Target, a GYD domain-containing protein from Pseudomonadota: MQTYVMMTRLNHSVLDAPENLENLEHQVKERIQESLGADGLEWVASYAVGGPYDYMDVFRAADNDAAIKVSTIVRTFGHAQSEIWPAADWGHFKEMTRDLPGGHA

Starting nanobody, numbered sequentially along its chain: EVQLVESGGGLVQPGGSLRLSCAASGFTFSKARMSWVRQAPGKGLEWIGRITGNGDTKYNPSLQSLVTISRDNSKNTLYLQMNSLRAEDTATYYCAREDIFTKELDRWGQGTTVTVSS

The predicted pose of the binder on its target:
């Protein structure tokens, strides 16, 4: 299972009618659960964020196809745009750099 | 329209065995993590265990020698096998679906009652 960060921006029209946000969130979550399943996805954390994005979600999935599917499901509802960032634990990232050219190779 | 319907409860003698069933509809059962939970009369909820879509199980350590959770994804059915039943196992038994985002149980059946009595 690999780690992904999904950054989501809500469309302006969603923020103008916040009661619709809960309904959309429920529908998106049900669609993700039905499509990926509990064994295909490990949800780690969700945050509302104050930068150029509205949500940051951290999850684990088997591969890039699964992560893109999560993002695509979010985007099909028309309420938000999202992007997927592959992520690695900092300690694991340091281990990976030991194999780069100019090191031990 | 998510529905979970437990069955197979009833009266059983101490030392006996019982298999409970939970029929699921309105969602993709094979992709859901499912749990069994029980509530003894006058007591709080007690988690029994859960099973993943692939059949991987985890149990409440105090119950794991007495119970086995299984599923038949082709029949959309969850099972709880209970052995060596004691009077303290008298309870209403519920099946429930896990929300993969919060890890909490979000959909519950009506329950089926098991009474262990001589």
């Amino acid at each position: 299972m690999q780690t992904y960060v999904m950054m989501t921006r809500l469309n302006h029209s969603v923020l103008d009618a916040p009661e619709n946000l809960e309904n959309l969130e429920h529908q998106v979550k049900e669609r993700i659960q039905e499509s990926l399943g509990a064994d295909g996805l490990e949800w780690v954390a969700s945050y509302a964020v104050g930068g150029p994005y509205d949500y940051m979600d951290v999850f684990r999935a088997a591969d890039n196809d699964a992560a893109i599917k999560v993002s695509t499901i979010v985007r099909t509802f028309g309420h938000a745009q999202s992007e997927i960032w592959p992520a690695a634990d900092w300690g694991h990232f340091k281990e990976m750099t030991r194999d780069l050219p100019g090191g031990h190779a | 329209e998510v529905q979970l319907v437990e069955s197979g409860g009833g009266l059983v003698q101490p030392g006996g065995s019982l298999r409970l069933s939970c029929a699921a509809s309105g969602f993709t059962f094979s992709k859901a993590r499912m749990s069994w939970v029980r509530q003894a009369p006058g007591k709080g909820l007690e988690w029994i265990g859960r099973i993943t879509g692939n059949g991987d199980t985890k149990y409440n350590p105090s119950l794991q020698s007495l119970v086995t959770i299984s599923r038949d994804n082709s029949k959309n059915t969850l099972y709880l096998q209970m052995n060596s039943l004691r009077a303290e196992d008298t309870a209403t038994y519920y099946c429930a679906r896990e929300d993969i985002f919060t890890k909490e149980l979000d959909r519950w059946g009506q329950g089926t009652t098991v009474t262990v009595s001589s």

All structures and binding changes described here are computed predictions, not laboratory measurements.

## Mutant 1: K31L

Q: The binder's K31, in CDR1, lies against target G37 and hydrogen-bonds to the backbone of S35 and A38. What does K31L do to predicted binding?

A: Decline. The mutant cannot be placed reliably on the target, so no contacts explain the loss. The starting design remains the reference, meaning the best design so far, on which each mutant is built.

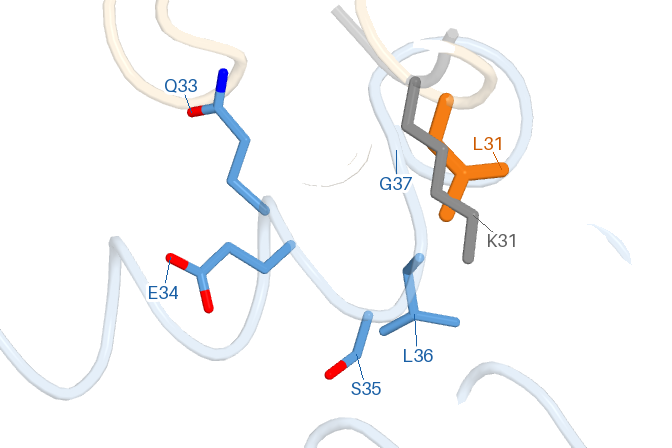
K31L beside target Q33 to G37, with the old side chain gray, the new one orange and target residues blue. Dashes in these pictures mark polar contacts in a single prediction; some don't hold up in repeat predictions, and the text doesn't count them.

## Mutant 2: R33W+N54K

Q: Binder R33 rests on target A38 and forms a salt bridge with D39, which binder N54 in CDR2 only grazes. Is R33W+N54K a predicted improvement over the reference?

A: Yes, an improvement, and both swaps carry forward. W33 keeps the A38 contact and hydrogen-bonds to D39, while K54 bonds to D39 through its backbone. Tryptophan may offer a broader surface, and lysine a positive charge near the acid, but their contributions cannot be separated.

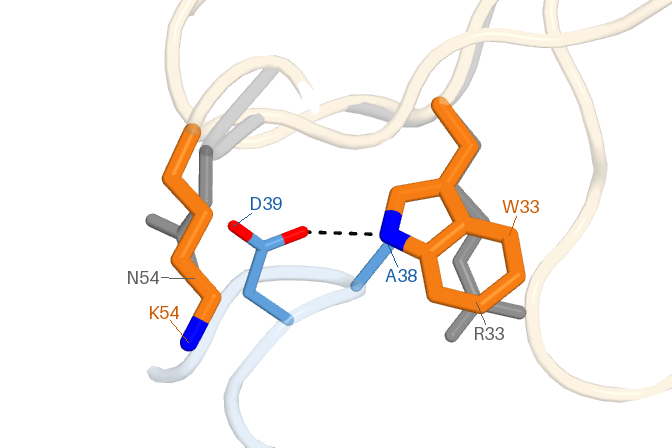
R33W+N54K beside target A38 and D39.

## Mutant 3: T28I+W33R

Q: Binder T28 brushes target E34, and W33 engages target A38 and D39. My colleague expects T28I+W33R to bind more poorly than the reference. Is that the prediction?

A: Yes, your colleague is right. I28 settles against E34, and R33 touches A38 and recovers the D39 salt bridge. That bridge may be a poor substitute for the tryptophan ring, though placing greasy isoleucine beside an acid could also contribute.

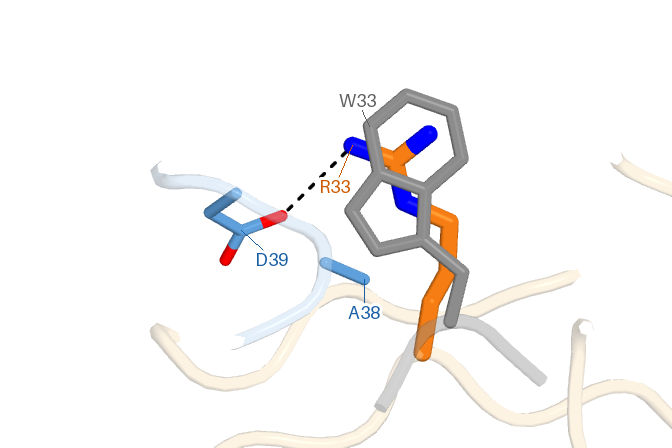
W33R beside target A38 and D39.

## Mutant 4: T52K

Q: Binder T52, in CDR2, makes only glancing contact with target D39. Which word describes the predicted effect of T52K on binding?

A: Decline. K52 also hardly reaches D39, so the added positive charge earns no salt bridge. The contacts leave the loss unexplained.

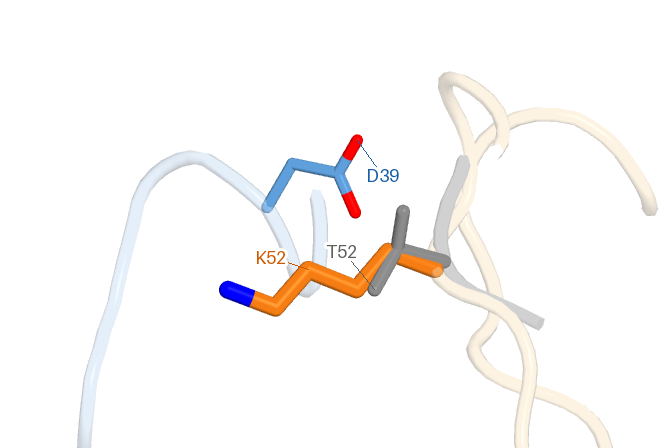
T52K beside target D39.

## Mutant 5: W33L+T52S

Q: Binder W33 covers target A38 and bonds to D39, with binder T52 at the fringe of that acid. Does W33L+T52S improve predicted binding?

A: No, it is a step backward. L33 only skims A38 and has no bond to D39. S52 stays peripheral, although binder K54 now leans on D39. Leucine lacks tryptophan's flat ring and hydrogen-bond donor, a likely cause, but T52S may share the blame.

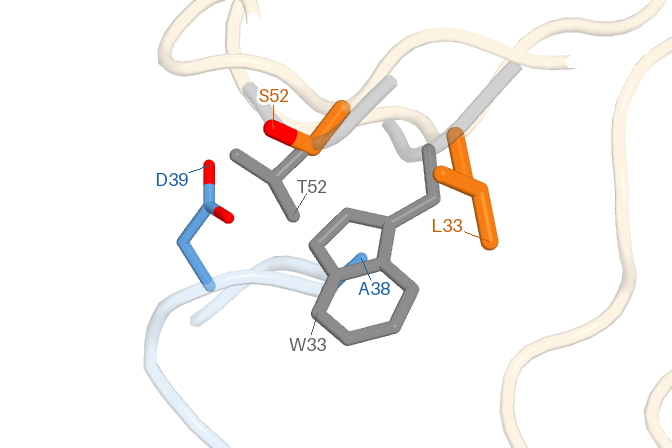
W33L+T52S beside target A38 and D39.

## Mutant 6: A32Y+F101E

Q: Binder A32 scarcely meets target Q33 and A38, while F101 in CDR3 nestles against target K29, I32 and W43. Is my colleague right to expect weaker binding from A32Y+F101E?

A: No, predicted binding is comparable, and the reference stays. Y32 lies along target Q33 and E34, hydrogen-bonding to E34. E101 gains a salt bridge with target K29 and a hydrogen bond to S46, but leaves I32 and approaches the like charges of target E25 and D57. Gains and losses may cancel.

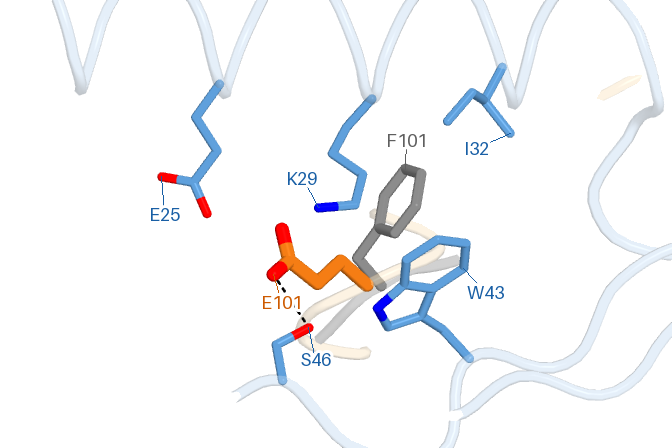
F101E among target E25, K29, I32, W43 and S46.

## Mutant 7: A32Y

Q: The binder's small A32 offers little contact to target Q33 and A38. What is the predicted consequence of A32Y alone?

A: Improvement, and a large one, making this the new reference. Y32 spreads over target Q33 and E34 and hydrogen-bonds to E34, while binder I100 gains a backbone bond to Q33 and contact with target L41. Binder K31 loses a bond to the E34 backbone, and R97 its salt bridge with target E30.

Tyrosine probably fills space along the target helix that alanine leaves empty, with a hydroxyl suited to the acid. Since this gain disappears when F101E accompanies it, that swap appears costly.

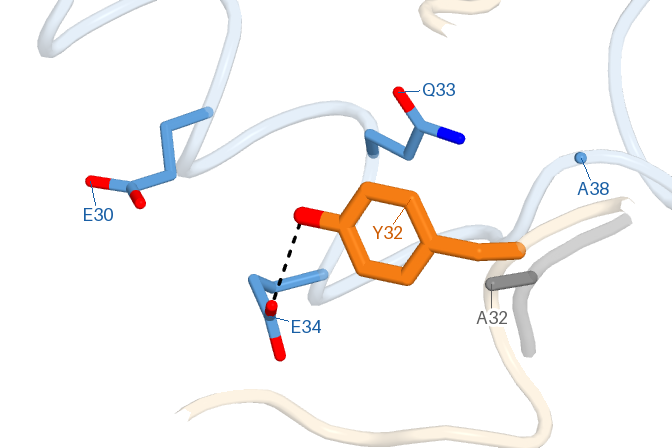
A32Y beside target E30, Q33, E34 and A38.

## Mutant 8: T52K+F101W

Q: Binder T52 grazes target D39, and F101 sits on target K29, I32 and W43. Is T52K+F101W predicted to improve on the reference?

A: No, it is a step backward. W101 meets the same residues and K52 remains marginal, while binder I100 loses its backbone bond to target Q33. The larger ring may nudge CDR3, but T52K is unfavorable alone in an earlier reference, so tryptophan need not be responsible.

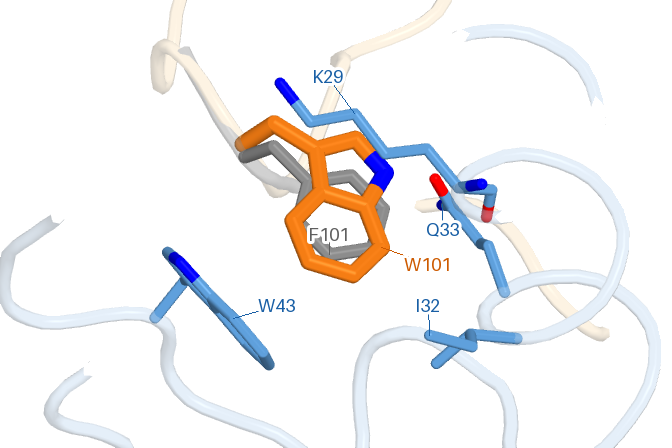
F101W beside target K29, I32, Q33 and W43.

## Mutant 9: F101Q

Q: F101Q replaces the binder ring touching target K29, I32 and W43 with a polar amide. My colleague thinks binding weakens. Does the prediction agree?

A: Yes, it does. Q101 still reaches K29 and W43 but misses I32, and the return of binder R97's salt bridge with target E30 does not compensate. This patch seems to prefer a hydrophobic partner.

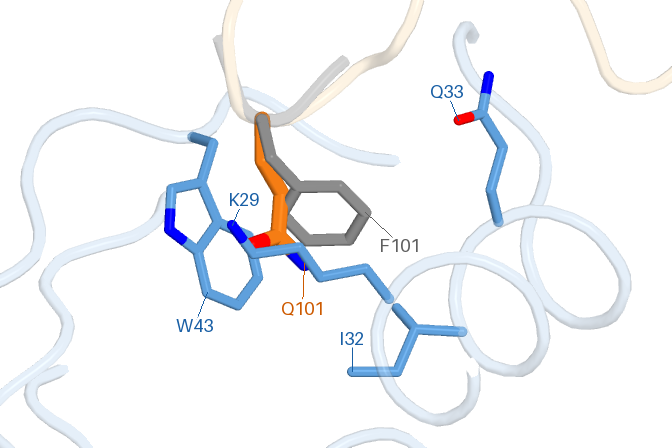
F101Q beside target K29, I32, Q33 and W43.

## Mutant 10: K31M

Q: In the reference, binder K31 lies against target E34 and G37, and its backbone bonds to target Q33 and A38. What binding change is predicted for K31M?

A: None. M31 preserves these contacts, and the reference keeps lysine. The positive charge seems dispensable. A flexible, unbranched chain may be what fits, which would accord with leucine's poorer showing in the starting design.

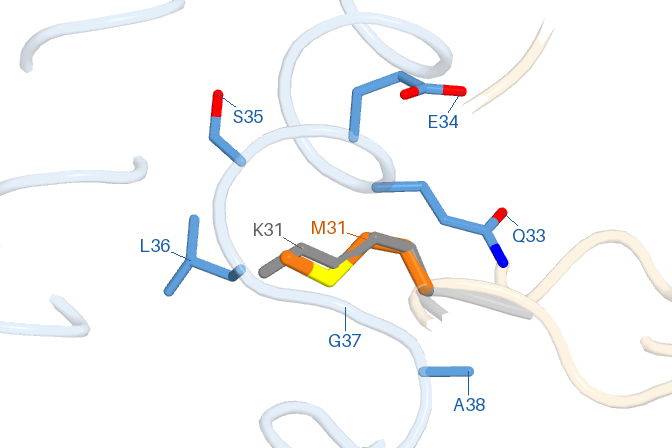
K31M beside target Q33 to A38.

## Mutant 11: Y32R

Q: Binder Y32 covers target Q33 and E34 and hydrogen-bonds to the latter. Is Y32R an improvement in modelled binding?

A: No, it is a setback. R32 touches and bonds to Q33 but forms no salt bridge with E34. Neighboring contacts rearrange: binder D99 gains a bond to Q33, while K31 exchanges its Q33 bond and E34 packing for a bond to the E34 backbone. Tyrosine's shape probably matters more here than an opposite charge.

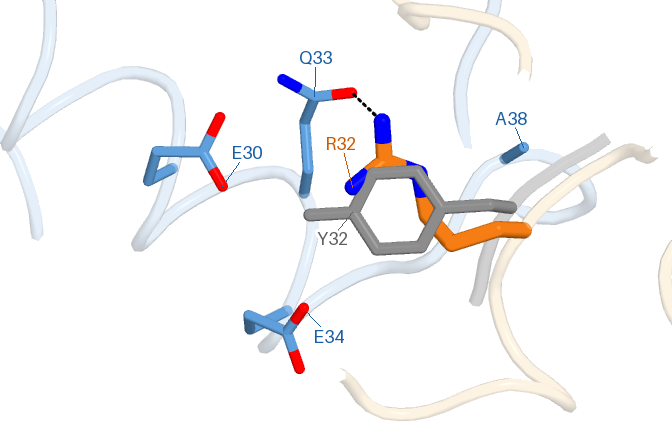
Y32R beside target E30, Q33, E34 and A38.

## Mutant 12: I100F

Q: Binder I100 fits among target Q33, A38 and L41, with a backbone bond to Q33. My colleague suspects I100F binds more poorly. What is your view?

A: The prediction supports your colleague. F100 keeps those neighbors and adds target W43, but the backbone bond is lost. The bulkier ring may push the loop out of hydrogen-bonding position.

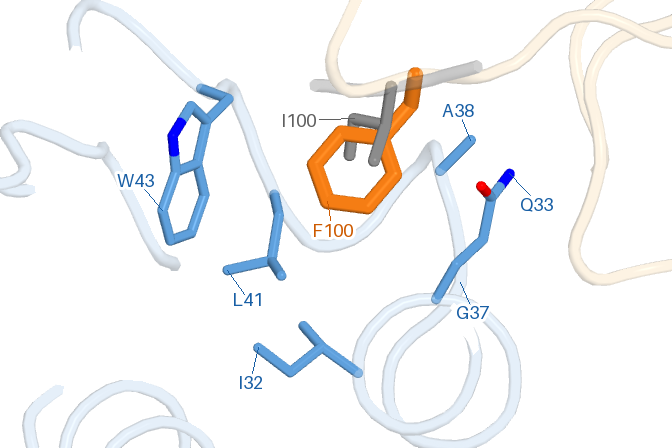
I100F among target I32, Q33, G37, A38, L41 and W43.

## Mutant 13: K31E+G53S

Q: Binder K31 contacts target Q33, E34, G37 and A38, and the backbone of binder G53 bonds to target D39. What verdict sums up the predicted effect of K31E+G53S?

A: Decline, and a steep one. No dependable bound arrangement emerges, so any explanation is tentative. Glutamate may be repelled by target E34 and D39, serine may crowd the place where glycine sits, or both.

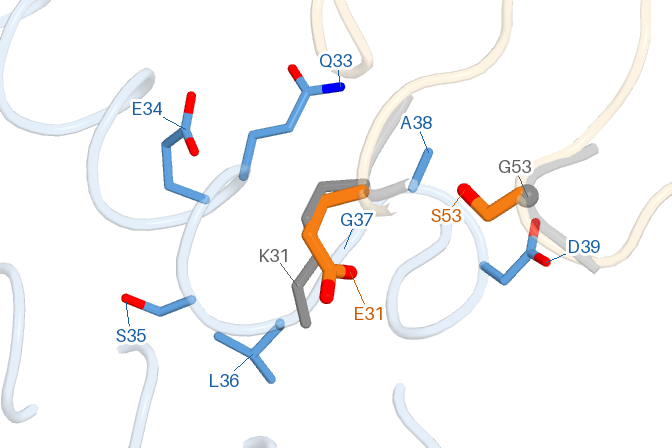
K31E+G53S beside target Q33 to D39.

## Mutant 14: F101S

Q: Binder F101 spans target K29, I32 and W43. Is F101S expected to bind better than the reference?

A: No, it is expected to bind worse. S101 retains contact with K29 and W43 but loses I32, as glutamine and glutamate do. Small, polar serine probably leaves this hydrophobic surface poorly covered.

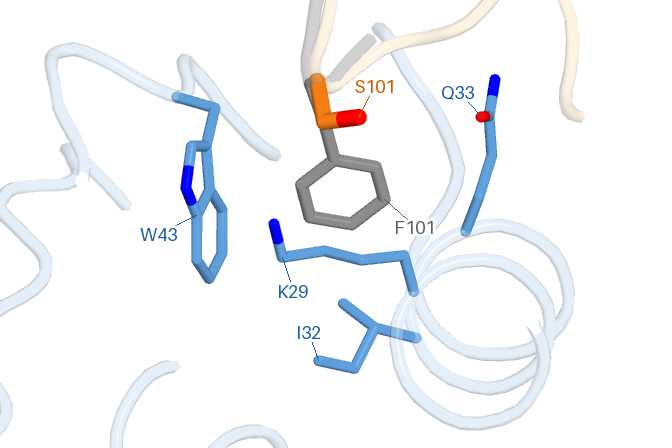
F101S beside target K29, I32, Q33 and W43.

## Mutant 15: G53N

Q: Binder G53 holds target D39 through a backbone hydrogen bond. Is it true, as my colleague thinks, that G53N lowers predicted binding?

A: Yes, and by a wide margin. N53 keeps the bond and even adds packing against D39, so the contacts do not explain the drop. The loop may need glycine's small size or a backbone shape that other residues adopt with difficulty.

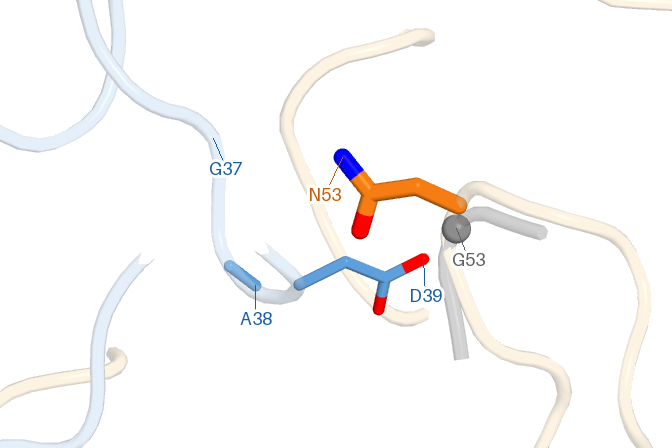
G53N beside target G37, A38 and D39.

## Mutant 16: E98G+D99G

Q: Binder E98 and D99, in CDR3, only brush target Q33. How does predicted binding respond to E98G+D99G?

A: Decline. The glycines make little contact themselves, but binder I100 shifts from target A38 toward I32, G37 and W43. Target E34 loses its packing with binder Y32 and its bond to the T28 backbone. The replaced residues may help position the loops, which paired glycines could loosen.

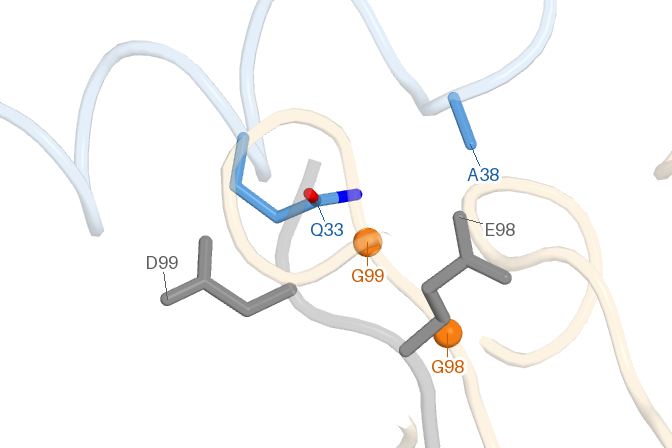
E98G+D99G beside target Q33 and A38.

## Mutant 17: K54H+K103I

Q: Binder K54 bonds through its backbone to target D39, and binder K103 bonds to the backbone of target W43. Is K54H+K103I a predicted improvement?

A: No, it is a step backward. H54 keeps the backbone bond and adds packing and another hydrogen bond to D39, but I103 has no consistent contact with the target. Losing the W43 bond, or positive charge near an acidic surface, may outweigh those gains. Neither swap is tested alone.

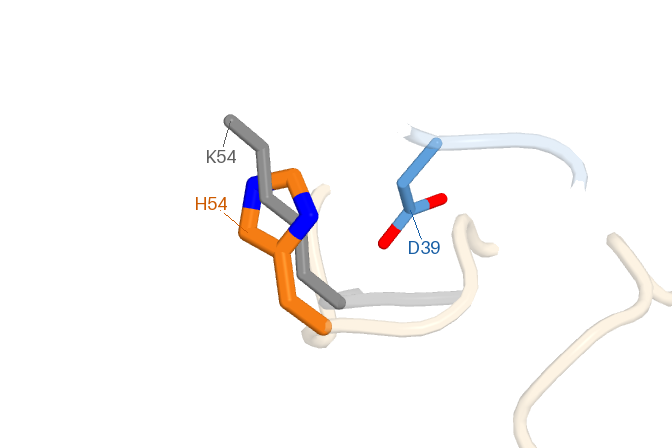
K54H beside target D39.

## Mutant 18: T28N

Q: Binder T28 hydrogen-bonds to target E34 through both backbone and side chain. My colleague expects T28N to weaken binding. Do you agree?

A: No, predicted binding is comparable, and the reference is unchanged. N28 keeps only the backbone bond, suggesting that the side-chain bond adds little.

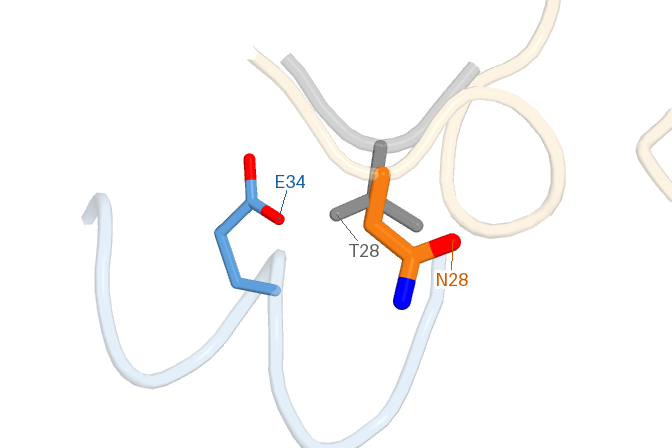
T28N beside target E34.

## What the predictions favor

The best design carries A32Y+R33W+N54K and is predicted to bind far better than the start, with a confidently modelled interface.

Its sequence: EVQLVESGGGLVQPGGSLRLSCAASGFTFSKYWMSWVRQAPGKGLEWIGRITGKGDTKYNPSLQSLVTISRDNSKNTLYLQMNSLRAEDTATYYCAREDIFTKELDRWGQGTTVTVSS

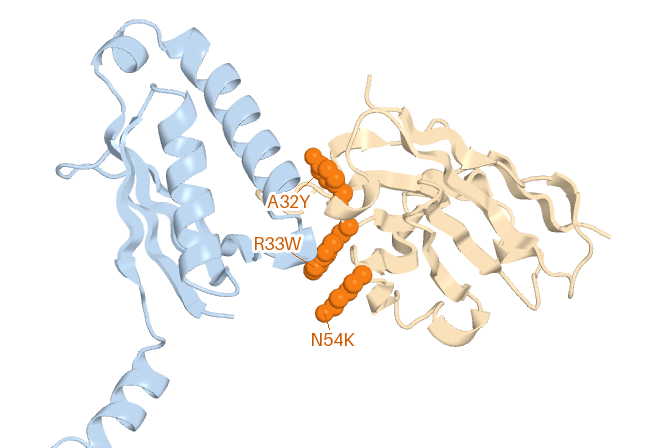
The whole final complex, with the target pale blue, the binder pale orange and side chains that differ from the start as orange spheres.

The predictions favor aromatic side chains that can also hydrogen-bond in CDR1. The clearest case is binder Y32 against target Q33 and E34. Binder W33 against target A38 and D39 also looks favorable, though it is only tested in paired swaps. Binder position 31 accepts unbranched lysine or methionine, and position 28 accepts threonine or asparagine.

In CDR2, they favor glycine at 53, with the backbone at 53 and 54 bonding to target D39. In CDR3, they favor hydrophobic side chains of fitting size: I100 against target Q33, A38 and L41, and F101 against target K29, I32 and W43. Binder K103 probably helps through its bond to the W43 backbone.

On the binder, the predictions argue against leucine at 31, arginine at 32, lysine at 52, a side chain at 53, paired glycines at 98 and 99, phenylalanine at 100 and polar residues at 101. Extra contacts or salt bridges are no guarantee of better predicted binding to this target, which seems to reward close fit and preserved backbone hydrogen bonds.